# Designing a minibinder for an Embleya anti-sigma factor antagonist

Target, the anti-sigma factor antagonist from Embleya: MSSRRPHTRRPAPAATARRPGRRHRETATHLRVRVTPYGDRLLVRVSGEIDIDSAPLLRSALDTALDHGAPRVDVDMRGVTFCDSTALHVLLRARTKAAQSRVGLALAPGDRVRRILAITNTAHLFAPLAVPLRP

Starting binder: PPISSITPETLRELYRKMGDPYKAYAYILRFIKRRRDGASPEEVEEAINLVYRVFKEIFEEYRRENA

Co-folded model of the target and the binder:
Amino acid sequence: MSSRRPHTRRPAPAATARRPGRRHRETATHLRVRVTPYGDRLLVRVSGEIDIDSAPLLRSALDTALDHGAPRVDVDMRGVTFCDSTALHVLLRARTKAAQSRVGLALAPGDRVRRILAITNTAHLFAPLAVPLRP
Amino acid sequence: PPISSITPETLRELYRKMGDPYKAYAYILRFIKRRRDGASPEEVEEAINLVYRVFKEIFEEYRRENA
């Protein structure tokens, strides 16, 4: 219930050798991005929460995927459980970069991201990712 | 302030103060996120839906004024 320990959760600290243990950073970011090859493309799976604190992680992961050399990057955001308009800014930037790099970009937004795209009238800017199965 | 303080009037006031519907929408969703532990799931859902409905109108107005 009470998950409020001032910016809670683990790993801040730095619980593992790879994490420096900065509590604020660890407790403020609940976003996970996984990139896996799938055929001749990359699948970027996004889960958790997107806000001003986590958006740089998503931006960096998308930049890396778009620079990888695959002809297409598919972004599956159905695992996003919270987002605000910062998600749109990251996605619009990725769209511009994909176009400049001549990389195909397709998106399965999920419920949370779809609301942002609908309210801002930007859904038509993103090619739909056909999602025949789940991870 | 609790999530129950969110009303159409306070949302319009927030937008007016910030002058940017993208920033205002991001702000209020973060406000809800930070306070959801102190509210029932139903209250949280109602607040998110109210914010969506009001900001749908705000974004439509913004687009007309800046088209």

All structures and outcomes here are computed predictions, not laboratory measurements.

## Step 1

What does p.Ala26Leu do in the binder's second helix?

It is predicted to weaken binding greatly. Ala26 rests against the target's Asp84, while the leucine variant cannot be placed reliably. The spot may be too tight for a larger side chain.

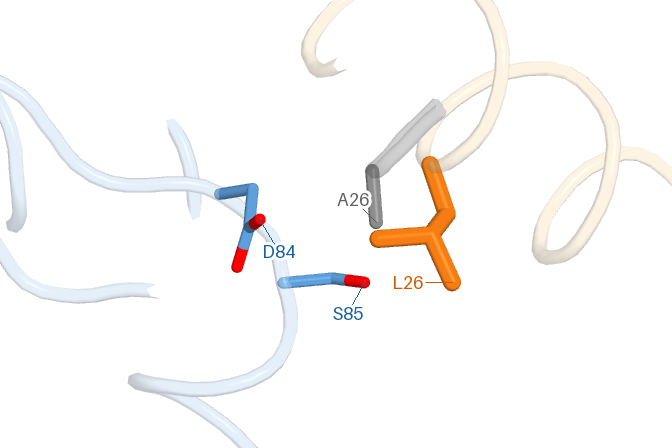
Replacement p.Ala26Leu with target Asp84 and Ser85; close-ups show old side chains gray, new ones orange and target residues blue. These views use one predicted model apiece and draw its polar contacts as dashes; the description keeps to bonds found in a majority of the models.

## Step 2

How does p.Arg36Ser, further along that helix, fare?

The predicted loss is large. Arg36 forms a salt bridge with target Glu49, and with serine the binder's position becomes uncertain. A short, neutral side chain presumably cannot replace that charge pairing.

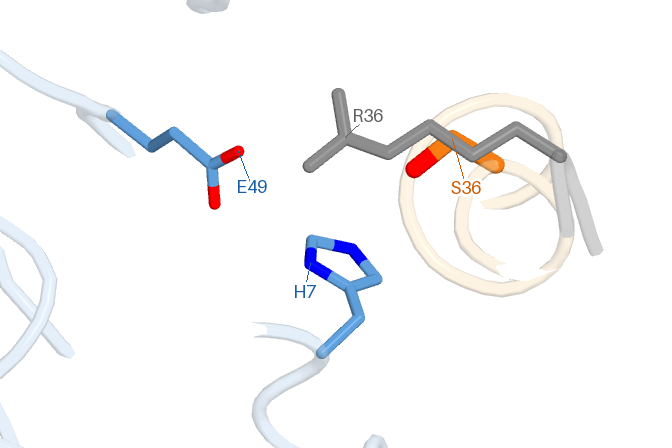
Replacement p.Arg36Ser with target His7 and Glu49.

## Step 3

What follows from p.Arg30Asn in helix 2?

Predicted binding is essentially unchanged. Arg30 lies against target Ile52, whereas asparagine hydrogen-bonds to target Asp84, so one contact may offset the other. The starting design remains the running best.

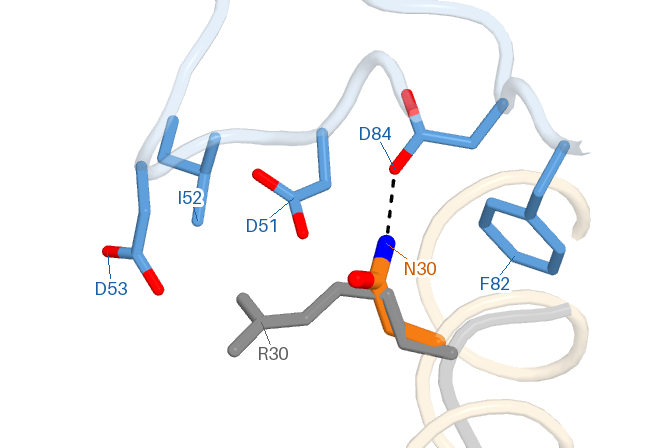
Replacement p.Arg30Asn with target Asp51, Ile52, Asp53, Phe82 and Asp84.

## Step 4

How does the neighbouring replacement p.Leu29Arg turn out?

This variant is predicted to bind much worse. Like leucine, arginine touches target Asp84, and it adds a hydrogen bond to the backbone of target Cys83. These contacts do not explain the loss, though the broad guanidinium group may fit awkwardly.

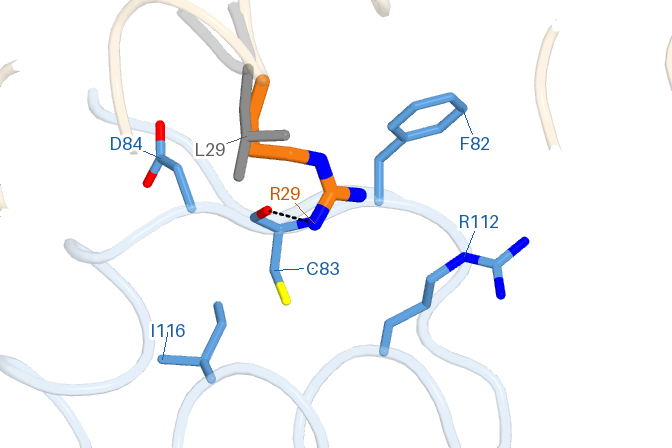
Replacement p.Leu29Arg with target Phe82, Cys83, Asp84, Arg112 and Ile116.

## Step 5

And p.Leu29Lys, at the same position?

Predicted binding is improved, and Lys29 joins the running best. Lysine keeps leucine's contact with target Asp84, reaches Phe82 and hydrogen-bonds to the Cys83 backbone. Binder Tyr25 now meets Asp84 too. Since arginine offers the same charge and backbone bond, lysine's slimmer shape probably matters.

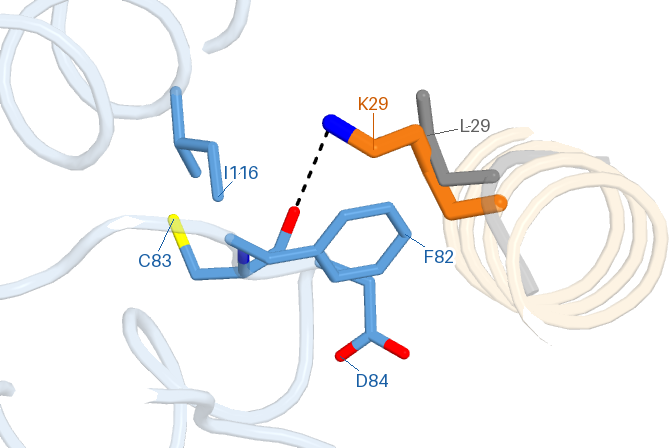
Replacement p.Leu29Lys with target Phe82, Cys83, Asp84 and Ile116.

## Step 6

What happens with p.Lys29Asn?

Predicted binding is sharply reduced. Asparagine only grazes target Phe82, Cys83 and Asp84, without lysine's backbone hydrogen bond. Binder Tyr25 also leaves Asp84, although binder Lys33 gains packing against target Glu49. Asparagine seems too short to engage this loop.

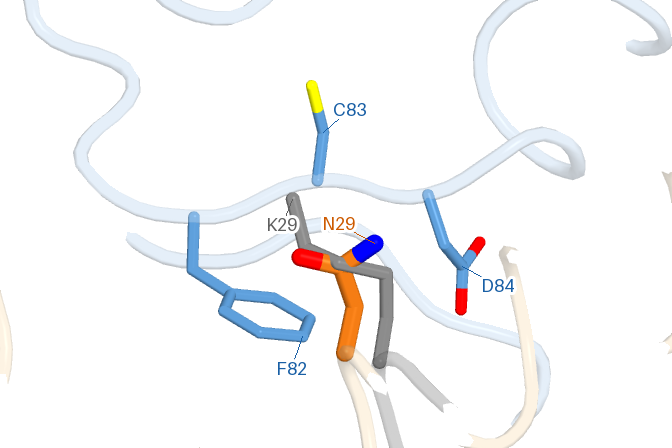
Replacement p.Lys29Asn with target Phe82, Cys83 and Asp84.

## Step 7

What is the effect of p.Lys56Glu in helix 3?

It brings a large predicted loss. Lys56 leans on target Ile119, probably through its hydrocarbon stem. With glutamate, the binder shifts, and the new side chain merely brushes target Arg59 and Arg93. Either the shorter stem or the reversed charge could be responsible.

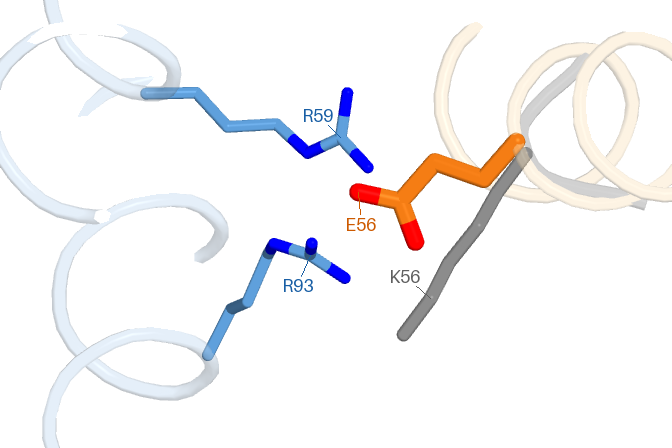
Replacement p.Lys56Glu with target Arg59 and Arg93, the old binder overlaid on the new pose.

## Step 8

Back in helix 2, how does p.Lys29Glu compare?

It is predicted to weaken binding severely. Lysine's contacts with target Phe82, Cys83 and Asp84 give way to an uncertain complex. Glutamate cannot donate lysine's hydrogen bond, and Asp84 likely repels its negative charge.

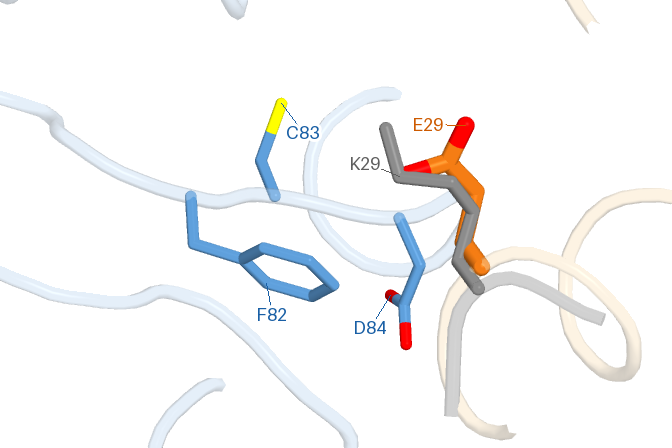
Replacement p.Lys29Glu with target Phe82, Cys83 and Asp84.

## Step 9

How does the binder respond to p.Phe59His in helix 3?

Predicted binding is greatly reduced. Phe59 covers target Ile119 and Thr120, but the histidine variant finds no dependable placement. Its smaller, more polar ring probably suits this largely nonpolar patch poorly.

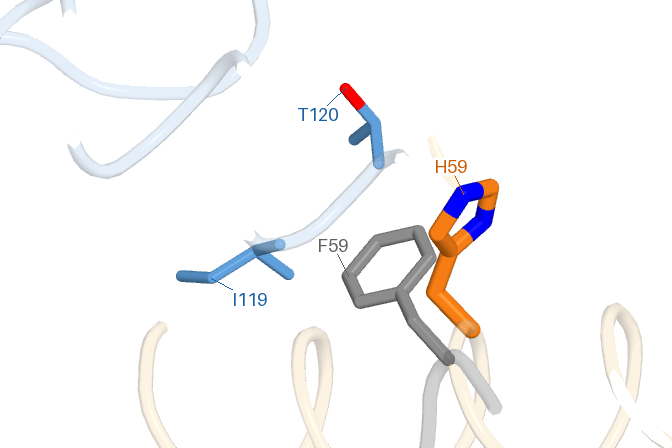
Replacement p.Phe59His with target Ile119 and Thr120.

## Step 10

What about p.Phe59Leu?

The predicted loss is again large. Phenylalanine's fit against target Ile119 and Thr120 gives way to another unreliable arrangement. Together with histidine, leucine suggests that neither a ring nor hydrophobicity suffices alone: the site appears to want a broad, nonpolar face.

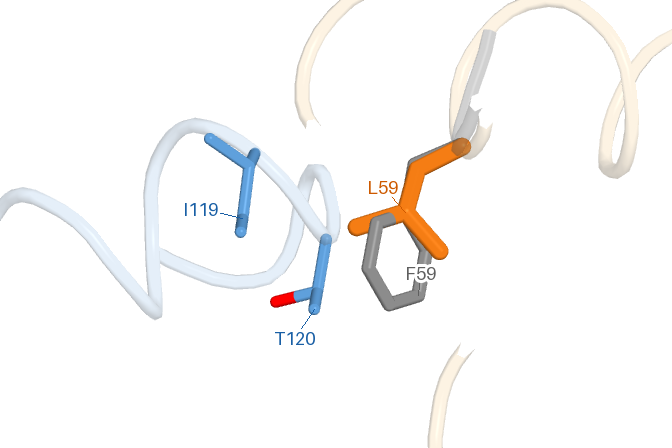
Replacement p.Phe59Leu with target Ile119 and Thr120, the variant overlaid on the earlier pose.

## Step 11

What comes of p.Arg12Trp in helix 1?

It is predicted to strengthen binding, so the running best now carries Trp12 alongside Lys29. Neither arginine nor tryptophan touches the target consistently, which leaves the gain unexplained by contacts. An effect on the binder's own fold is possible.

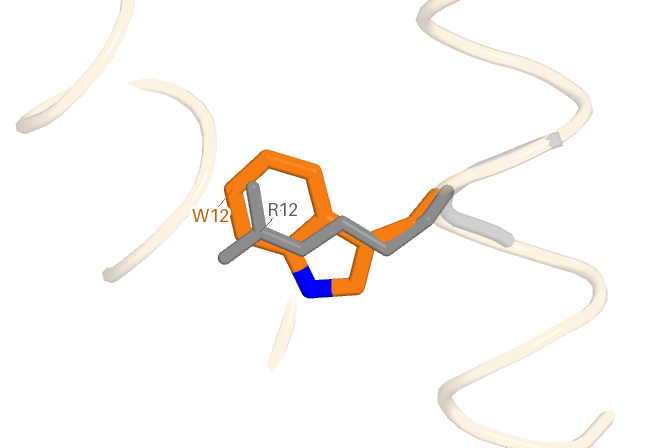
Replacement p.Arg12Trp, with no target residue near enough to draw.

## Step 12

Where does p.Ile48Tyr in helix 3 lead?

The variant is predicted to bind worse. Both isoleucine and tyrosine sit against target Phe82, so the contacts offer no clear cause. The bulkier, hydroxyl-bearing ring may simply fit less comfortably.

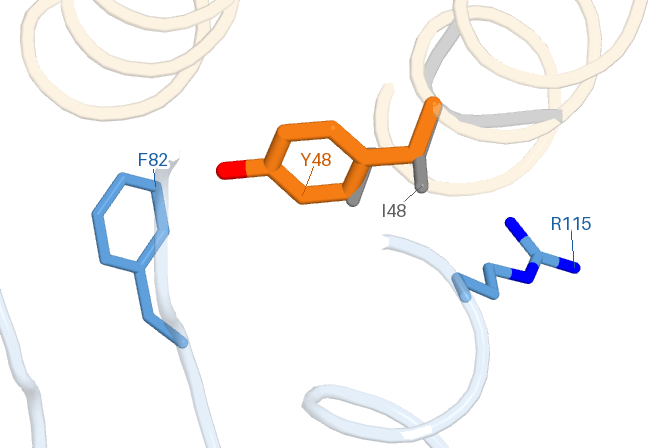
Replacement p.Ile48Tyr with target Phe82 and Arg115, the old binder overlaid on the new pose.

## Step 13

How does p.Lys33Leu in helix 2 perform?

Predicted binding is much reduced. Lys33 forms salt bridges with target Glu49 and Asp51 while lying against Phe82, and with leucine no trustworthy complex emerges. Leucine might suit the aromatic ring, but it has no charge to pair with the acids.

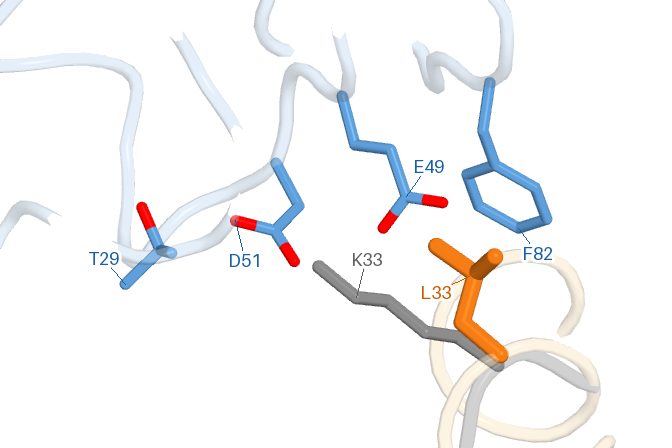
Replacement p.Lys33Leu with target Thr29, Glu49, Asp51 and Phe82, the variant overlaid on the earlier pose.

## Step 14

What does p.Tyr25Phe, also in helix 2, change?

It yields a predicted gain, and Phe25 enters the running best. Both rings contact target Asp84, Ser85, Ile116 and Ile119. Elsewhere, binder Tyr52 reaches target Ile116, and binder Arg63 hydrogen-bonds to the target's Thr120 backbone. Binder Tyr22 and Ile48 lose contact with target Thr120 and Phe82, respectively. Dropping the hydroxyl may let the ring settle better beside the isoleucines.

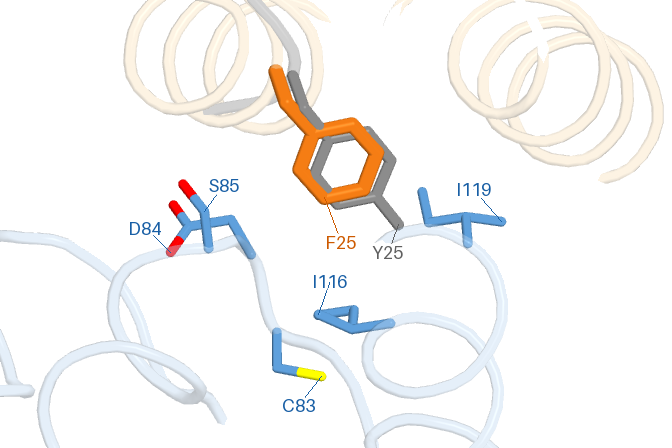
Replacement p.Tyr25Phe with target Cys83, Asp84, Ser85, Ile116 and Ile119.

## Step 15

What results from p.Arg63Asp, late in helix 3?

The design is predicted to bind far worse. Arginine's hydrogen bond to the backbone of target Thr120 disappears, aspartate finds no lasting partner, and the binder moves. Aspartate probably lacks both the reach and the donor groups needed here.

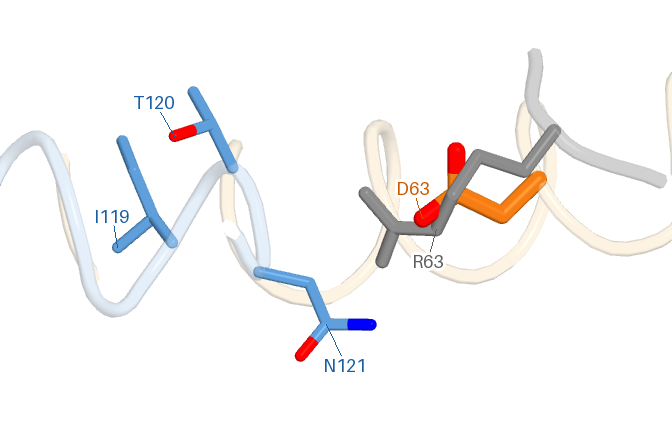
Replacement p.Arg63Asp with target Ile119, Thr120 and Asn121.

## Step 16

How does p.Lys29Phe in helix 2 fare?

Predicted binding is reduced, though less than with asparagine or glutamate. Phenylalanine keeps contact with target Phe82 and Asp84 but cannot hydrogen-bond to Cys83. Binder Glu45 gains a salt bridge with target Arg112, while binder Arg63 loses its bond to target Thr120. Packing apparently makes up for only part of what lysine provides.

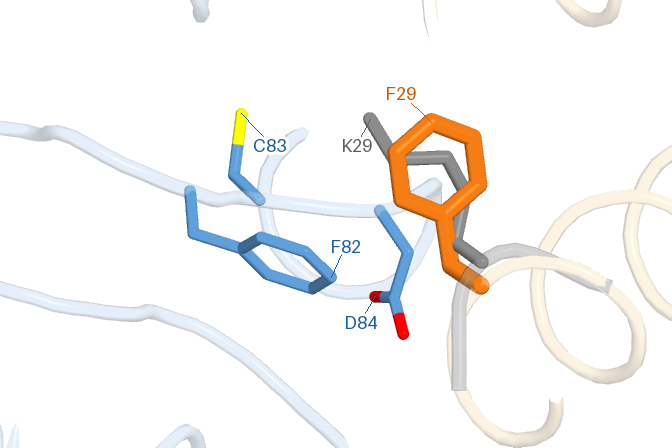
Replacement p.Lys29Phe with target Phe82, Cys83 and Asp84.

## The resulting design

The best design overall combines p.Arg12Trp, p.Tyr25Phe and p.Leu29Lys. It is predicted to bind far better than the starting binder, with a confidently modelled interface.

Final binder: PPISSITPETLWELYRKMGDPYKAFAYIKRFIKRRRDGASPEEVEEAINLVYRVFKEIFEEYRRENA

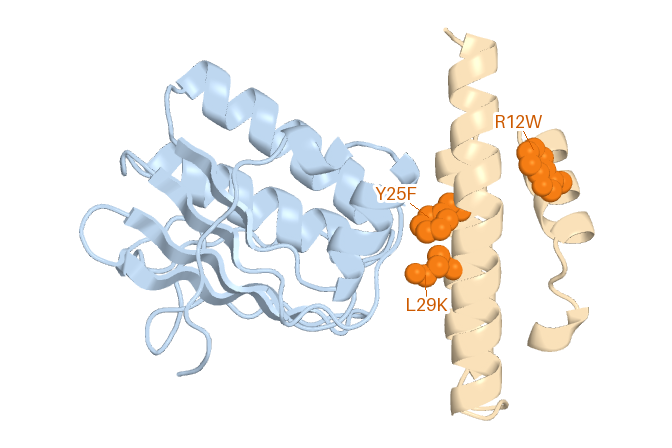
The whole final complex, with the target pale blue, the binder pale orange and side chains that differ from the start as orange spheres.

## What this target wants

Along the target's acidic loops, the predictions favor long, positive binder side chains: Lys33 for Glu49 and Asp51, Arg36 for Glu49, and Lys29 for the stretch from Phe82 to Asp84. Position 29 is selective, preferring lysine to leucine, arginine, asparagine, glutamate and phenylalanine. Binder Arg30 pairs with target Asp53 in the final model, although asparagine served about equally well earlier.

Around target Ile116, Ile119 and Thr120, they favor nonpolar rings at binder positions 25 and 59, supported by Lys56 and by Arg63 as a hydrogen-bond donor. Binder Tyr22 meets target Ser85, Leu88 and His89, while binder Asn49 and Tyr52 engage target Arg115, but none of these was varied. Binder Trp12 is favored without any steady contact.

The predictions argue against leucine in place of the binder's small Ala26, tyrosine at 48, histidine or leucine at 59, acids at 29, 56 or 63, and removing the positive charge at 33 or 36.